Client: The target is a bacterial Sel1 repeat family protein, possibly a single domain of it, and the binder is a nanobody.

Target sequence: MDAEVRQLMEQASRGHPASQRELAARFFYGRGVERSVAEATGWLVLAALGGDEGAKHLLRQLCTRNMLNIPLPRRALD

Starting nanobody: QVQLQESGGGLVQAGGSLRLSCTASGRTSSINRVGWFRQAPGKEREFVATVFWSYGVTDYADSVKGRFTISRDNAKNTVYLQMNSLKPEDTAVYYCAALRRPGLVRAENFDYWGQGTQVTVSS

The two are predicted to dock like this:
């Protein structure tokens, strides 16, 4: 696992929304970590709940395209 | 399903040390993270430490940073919490918990819980 991804995991776990969105992208594309849509979606939801507007917009787009297979908290789409 | 069993709690004097163990069984391949939480009488359950099951990345509450160390033994499906320089404020029931998906280190996000082990630190 990439050292940058390790740092993102630490920051994301502490609730940094921008780090959560970036970590979501890393998992979504498999950059520096094995690709995982489930991990990507989970971190993206956390970023949206933390107020990251980019994460909210991306999450809405993924829902519209039916690309998510996990339950979403309603507040993540606000 | 995942089952968690804590051990290693007890009574210790201030400045002392204890090591807690949490052994996971069942569908352990589905675990994203294991964490330790604690609850003192009359207080809410609070985060202590966590480790990513597959990635080994750790994090700690500010109140225990530098005194507590979380680690895991992959061969034994066991997570440890080494607690050094214990203070009376550390007195609580300590719970092991597991999370199956990404989440903040808050109690309401964890899916599976052990029954808890008492740690009492005397003055």
């Amino acid at each position: 696992m990439d050292a940058e991804v390790r740092q993102l995991m630490e920051q994301a776990s502490r609730g940094h929304p921008a780090s959560q969105r970036e970590l979501a992208a890393r998992f979504f594309y498999g950059r520096g970590v094995e690709r995982s849509v489930a991990e990507a979606t989970g971190w993206l939801v956390l970023a949206a709940l933390g107020g990251d507007e980019g994460a909210k917009h991306l999450l809405r787009q993924l829902c519209t395209r039916n690309m998510l297979n996990i339950p979403l908290p309603r507040r993540a789409l606000d | 399903q995942v089952q968690l069993q804590e051990s290693g709690g007890g009574l210790v004097q201030a400045g002392g040390s204890l090591r807690l163990s949490c052994t996971a069984s069942g569908r352990t391949s589905s675990i994203n993270r294991v964490g330790w939480f604690r609850q003192a009488p009359g207080k809410e359950r609070e985060f202590v430490a966590t480790v990513f099951w597959s990635y080994g990345v750790t994090d700690y509450a500010d109140s225990v940073k530098g005194r507590f160390t979380i680690s895991r033994d992959n061969a034994k499906n066991t997570v440890y919490l080494q607690m050094n320089s214990l203070k009376p404020e550390d007195t609580a029931v300590y719970y092991c918990a597991a999370l199956r998906r990404p989440g903040l280190v808050r109690a309401e996000n964890f899916d599976y819980w052990g029954q808890g082990t008492q740690v009492t630190v005397s003055s």

Which site are we looking at?

Consultant: A mostly helical surface that mixes nonpolar residues, such as Met9, Phe27 and Trp43, with polar and charged ones. Numbering runs sequentially along each chain, without an antibody scheme. All structures and binding outcomes here are computed, not measured. Each mutant is compared with the parent sequence, the best design so far.

Client: What does L104I do in CDR3?

Consultant: It is predicted to bind far more tightly. The starting nanobody has no reliable placement, whereas this mutant settles with Ile104 against the target's Gly15. Isoleucine branches closer to the backbone than leucine, which may steady the loop. This becomes the parent sequence.

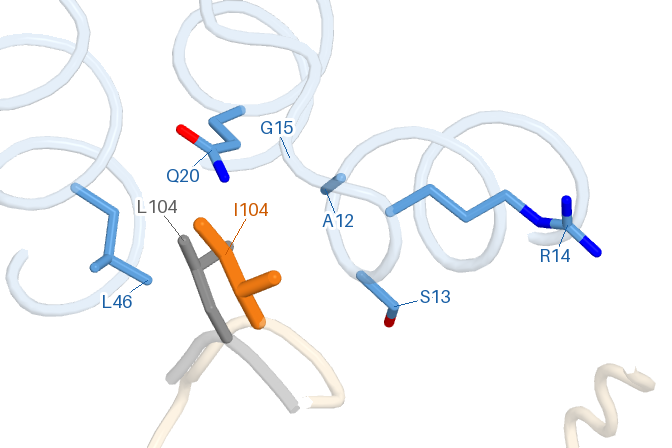
L104I near the target's Ser13, Arg14 and Gly15, with the old side chain gray, the new one orange and target residues blue. Each close-up shows one of several predicted models, with close polar atoms joined by dashes; the text counts only contacts that most of the models share.

Client: And R33V, in CDR1?

Consultant: Predicted binding is far weaker. Arg33 hydrogen-bonds to the target's Ser13, which valine's side chain cannot do, and the mutant has no dependable pose. That bond may help anchor the nanobody.

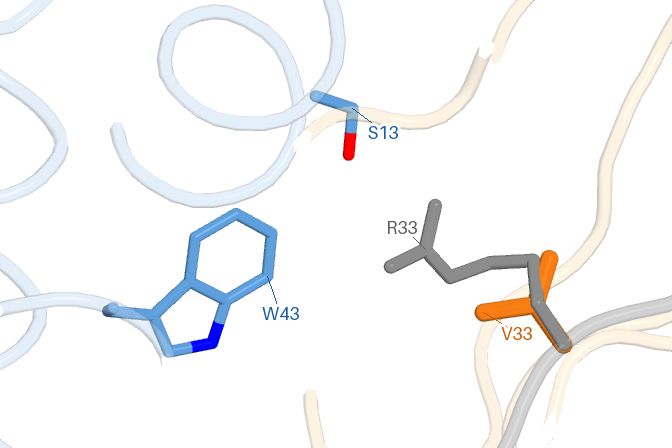
R33V laid onto the parent's pose, with the target's Ser13 and Trp43.

Client: What about P102S in CDR3?

Consultant: This mutant is predicted to bind much more weakly. Pro102 rests against the target's Glu39, Gly42 and Trp43. Serine stays against Gly42 and Trp43, and both it and the binder's Tyr55 now hydrogen-bond to Glu39. The new bonds may not repay the cost of taking polar groups out of water.

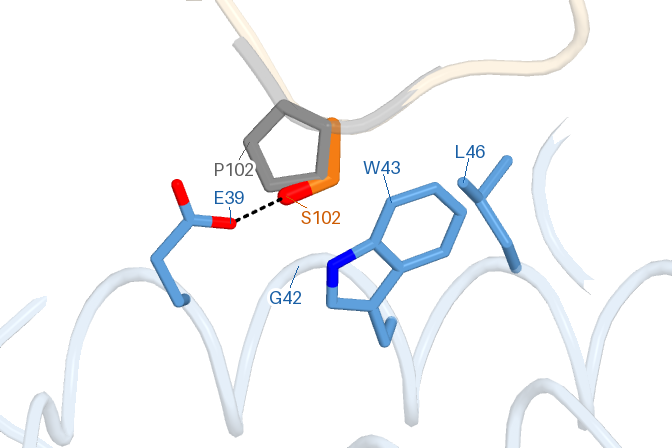
P102S beside the target's Glu39, Gly42 and Trp43.

Client: How does Y55M fare in CDR2?

Consultant: It is expected to bind far more weakly. Tyr55 lies against the target's Met1, Met9, Phe27 and Glu39. Methionine keeps the nonpolar partners but loses Glu39, so hydrophobicity alone seems insufficient.

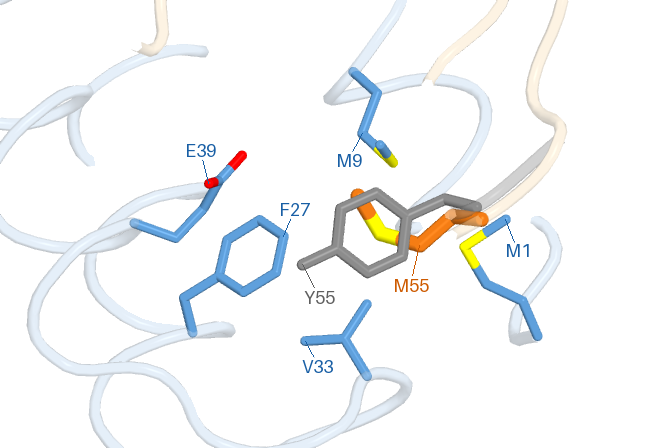
Y55M among the target's Met1, Met9, Phe27 and Glu39.

Client: And Y55E?

Consultant: Predicted binding is about unchanged, and the parent keeps Tyr55. Glutamate still touches the target's Met1 and Met9, but loses Phe27 and brings a negative charge near Glu39. These contacts don't explain why it fares better than methionine.

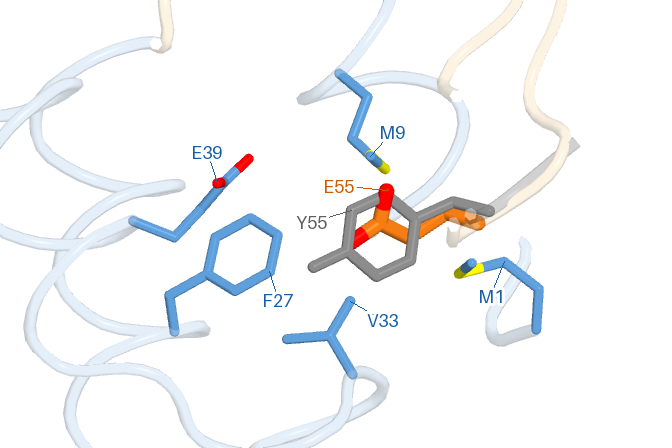
Y55E among the target's Met1, Met9, Phe27 and Glu39.

Client: What happens with F52Y, also in CDR2?

Consultant: The prediction is weaker binding. Phe52 nestles against the target's Met9 and Trp43. Tyrosine retains Met9 and hydrogen-bonds to Ser13, but gives up Trp43, apparently a poor exchange.

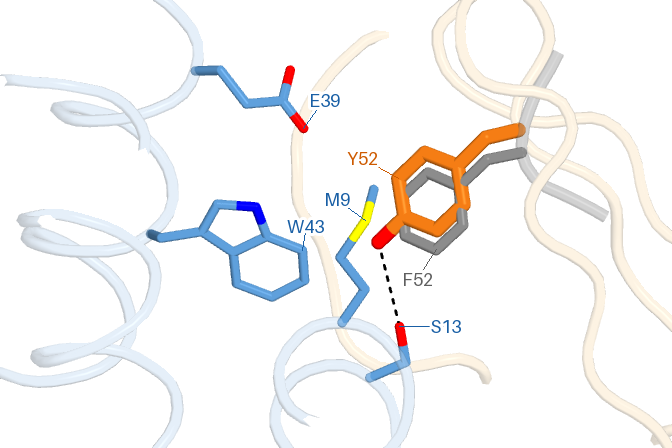
F52Y with the target's Met9, Ser13 and Trp43.

Client: How about F52W+I104L?

Consultant: The pair is predicted to bind more weakly. Trp52 keeps the target's Met9 and Trp43, Leu104 touches Ser13 as well as Gly15, and the binder's Arg33 gains contact with Trp43. Those contacts don't account for the decline. Undoing the helpful L104I is a plausible cause, though the mutations aren't separated here.

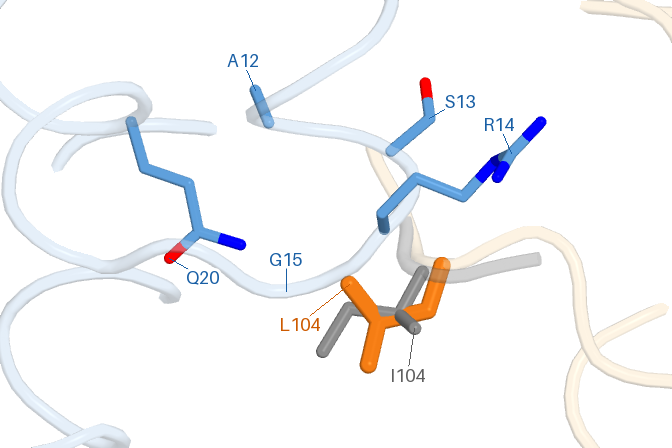
I104L beside the target's Ser13, Arg14 and Gly15.

Client: And F52E+P102L?

Consultant: Much weaker binding is predicted, with no credible pose. Glutamate replaces a ring against the target's Met9 and Trp43 with a charge, while leucine adds bulk where proline meets Gly42 and Trp43. Either could be responsible.

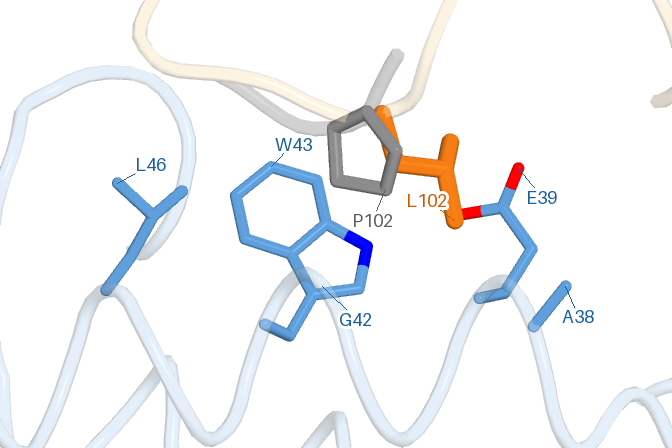
P102L laid onto the parent's pose, near the target's Glu39, Gly42 and Trp43.

Client: What does N32L do in CDR1?

Consultant: It is predicted to bind far more weakly. Asn32 hydrogen-bonds to the target's Glu39, and the mutant finds no settled placement. Leucine is similar in size but cannot donate that bond, suggesting the amide matters.

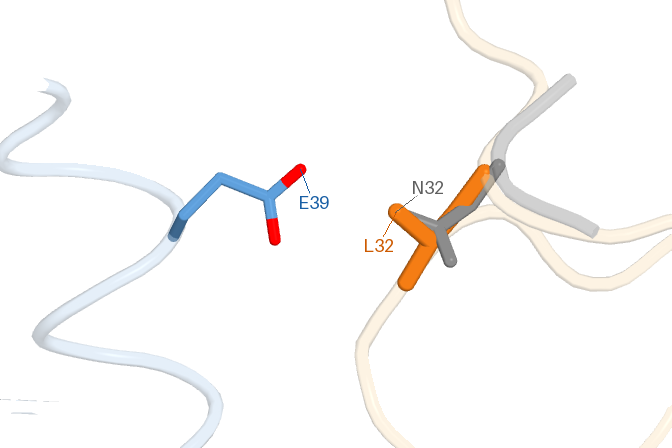
N32L beside the target's Glu39.

Client: What about R33A+P102D?

Consultant: Predicted binding weakens sharply, and no reliable complex emerges. Alanine removes Arg33's hydrogen bond to the target's Ser13, while aspartate would put a negative charge near Glu39. Both look unfavorable, but their shares are unknown.

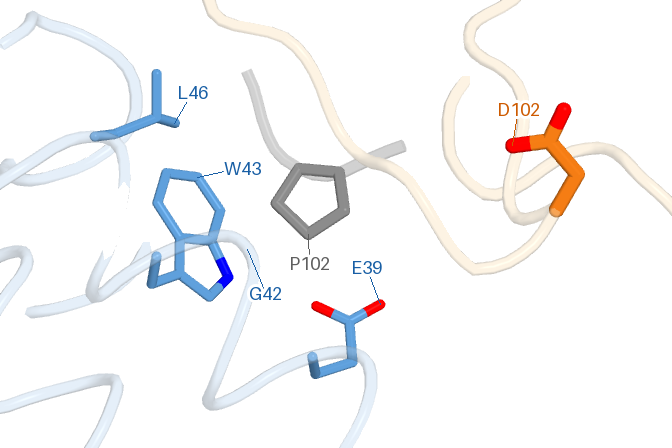
P102D laid onto the parent's pose, near the target's Glu39, Gly42 and Trp43.

Client: And reversing a CDR2 charge with D59R?

Consultant: The mutant is expected to bind much more weakly. Asp59 forms a salt bridge with the target's Arg14, despite lying near the acidic Glu10. Arginine still touches Arg14 but sets positive against positive, and the backbone hydrogen bond from the binder's Tyr60 to Arg14 disappears. Complementing Arg14 seems to matter more than avoiding Glu10.

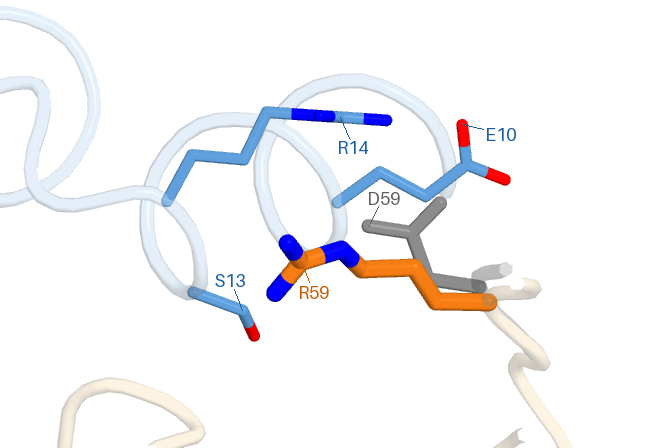
D59R near the target's Glu10 and Arg14.

Client: How does F52W+P102A fare?

Consultant: It is predicted to bind more tightly and becomes the parent sequence. Trp52 holds phenylalanine's contacts with the target's Met9 and Trp43, Ala102 keeps Gly42 and Trp43 while letting go of Glu39, and the binder's Arg33 now leans on Trp43. A broader ring and a small nonpolar residue may fit better around Trp43, but neither mutation can be credited alone.

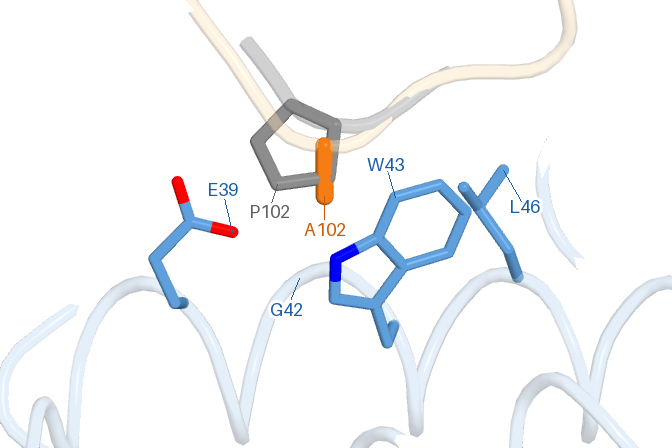
P102A beside the target's Glu39, Gly42 and Trp43.

Client: What about V57A+G103S, in CDR2 and CDR3?

Consultant: Weaker binding is predicted. Val57 sits against the target's Arg6 and Met9, whereas alanine only grazes them and Met1. Ser103, like glycine, just brushes the target's Ser13, Trp43 and Leu46, and the binder's Asp59 lies close to the like-charged Glu10. Lost packing at 57 is a likely contributor.

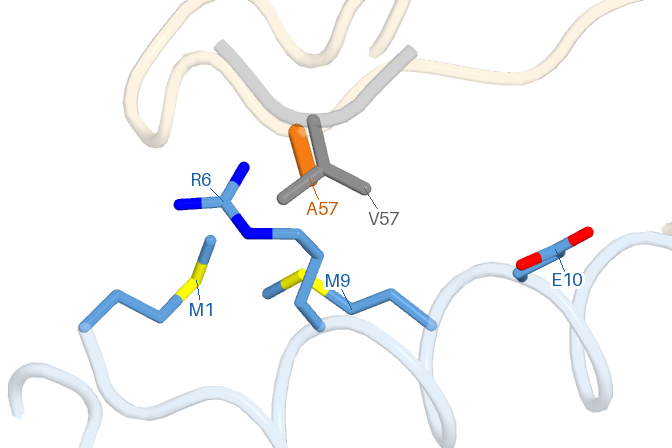
V57A with the target's Met1, Arg6, Met9 and Glu10.

Client: And V57A alone?

Consultant: It is predicted to bind far more weakly. The nanobody adopts another pose, with Ala57 leaving the target's Arg6 and Met9 and faintly touching Ile70 and Pro71. Valine thus seems to help hold the orientation. Ser103 appears to soften its loss, though the contacts don't show how.

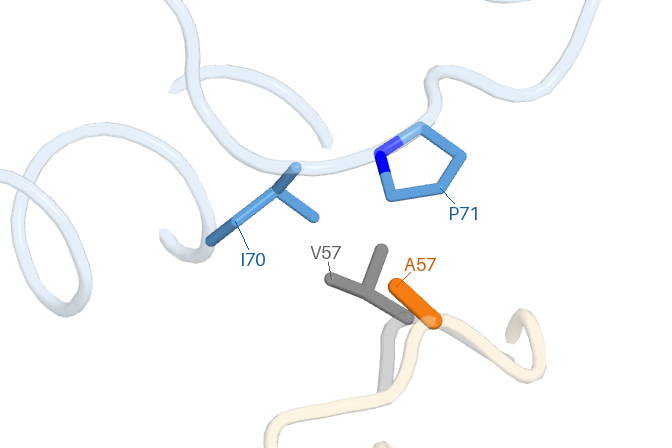
V57A near the target's Ile70 and Pro71, with the old binder laid onto the new pose.

Client: What does V57F+I104T do?

Consultant: Predicted binding is much weaker, without a trustworthy pose. Phenylalanine could crowd the target's Arg6 and Met9, while threonine makes the contact with Gly15 more polar. This pair cannot tell those effects apart.

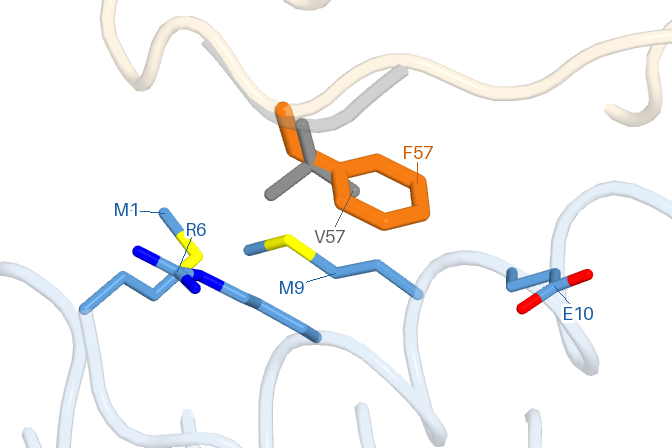
V57F with the target's Met1, Arg6, Met9 and Glu10.

Client: And V57F by itself?

Consultant: This mutant is expected to bind far more weakly. Phe57 keeps the target's Arg6 and Met9 and adds Met1. The binder's Val105 gains contact with Ser13, while its Asp59 sits near Glu10. The ring may nudge the interface into a poorer fit despite the extra contact.

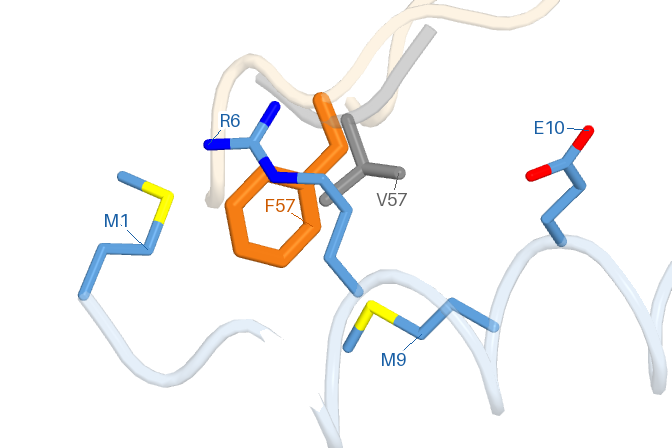
V57F beside the target's Met1, Arg6, Met9 and Glu10.

Client: How about G56D+G103S?

Consultant: It is predicted to bind about as tightly as the parent, and neither mutation is kept. Gly56 in CDR2 has no consistent partner, whereas Asp56 makes a backbone hydrogen bond with the target's Arg6. Ser103 again only skims Ser13, Trp43 and Leu46 on the target. Together, the changes seem tolerated.

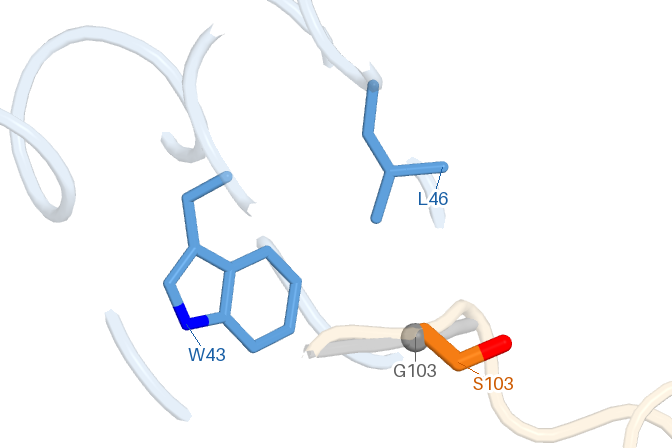
G103S near the target's Trp43 and Leu46.

Client: And W52F+V57L?

Consultant: Far weaker binding is predicted, and the placement becomes uncertain. Phenylalanine shrinks the ring against the target's Met9 and Trp43, while leucine lengthens the side chain against Arg6 and Met9. Phe52 supported a pose in an earlier parent, which casts suspicion on leucine without isolating it.

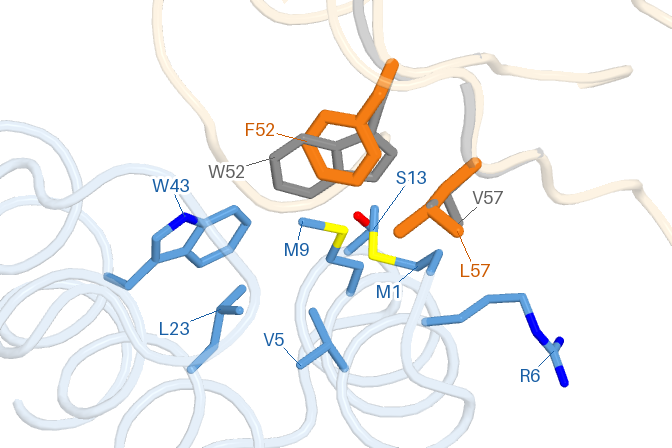
W52F+V57L laid onto the parent's pose, with the target's Arg6, Met9 and Trp43.

Client: Which design comes out best overall?

Consultant: The one carrying F52W+P102A+L104I. It is predicted to bind far more tightly than the start, with moderate confidence in the modelled interface.

Final nanobody: QVQLQESGGGLVQAGGSLRLSCTASGRTSSINRVGWFRQAPGKEREFVATVWWSYGVTDYADSVKGRFTISRDNAKNTVYLQMNSLKPEDTAVYYCAALRRAGIVRAENFDYWGQGTQVTVSS

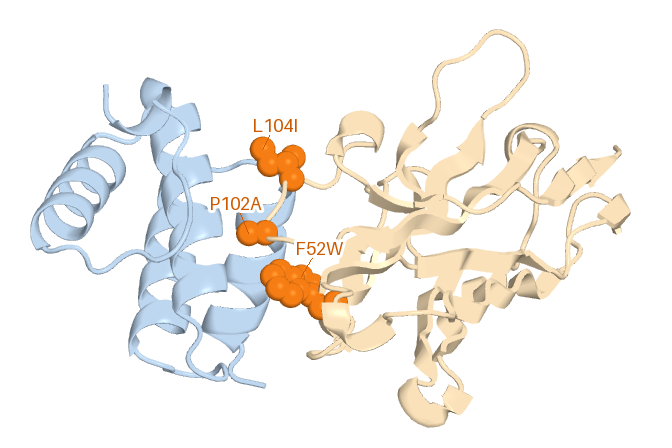
The final complex, with the target pale blue, the binder pale orange and side chains that differ from the start as orange spheres.

Client: So what does this target want from a binder?

Consultant: The predictions favor nonpolar packing around the target's Met9 and Trp43, flanked by matched polar partners. On the binder, that means tryptophan at 52 together with alanine at 102, valine at 57 against Arg6 and Met9, and isoleucine at 104 against Gly15. Tyr55 covers the target's Met1, Met9, Phe27 and Val33 and hydrogen-bonds to Glu34's backbone, although glutamate was tolerated there in an earlier parent.

The favored polar pairs, binder first, are Asn32 with Glu39, Arg33 with Ser13, and Asp59 with Arg14. The backbones of the binder's Tyr60 and Val105 add hydrogen bonds to Arg14 and Ser13, respectively, while its Lys65 remains near the like-charged Arg14.

The predictions argue against nonpolar replacements at 32 or 33, a positive charge at 59, tyrosine at 52, methionine at 55, serine at 102, and shrinking or enlarging Val57. An added hydrogen bond or contact does not by itself mean tighter predicted binding.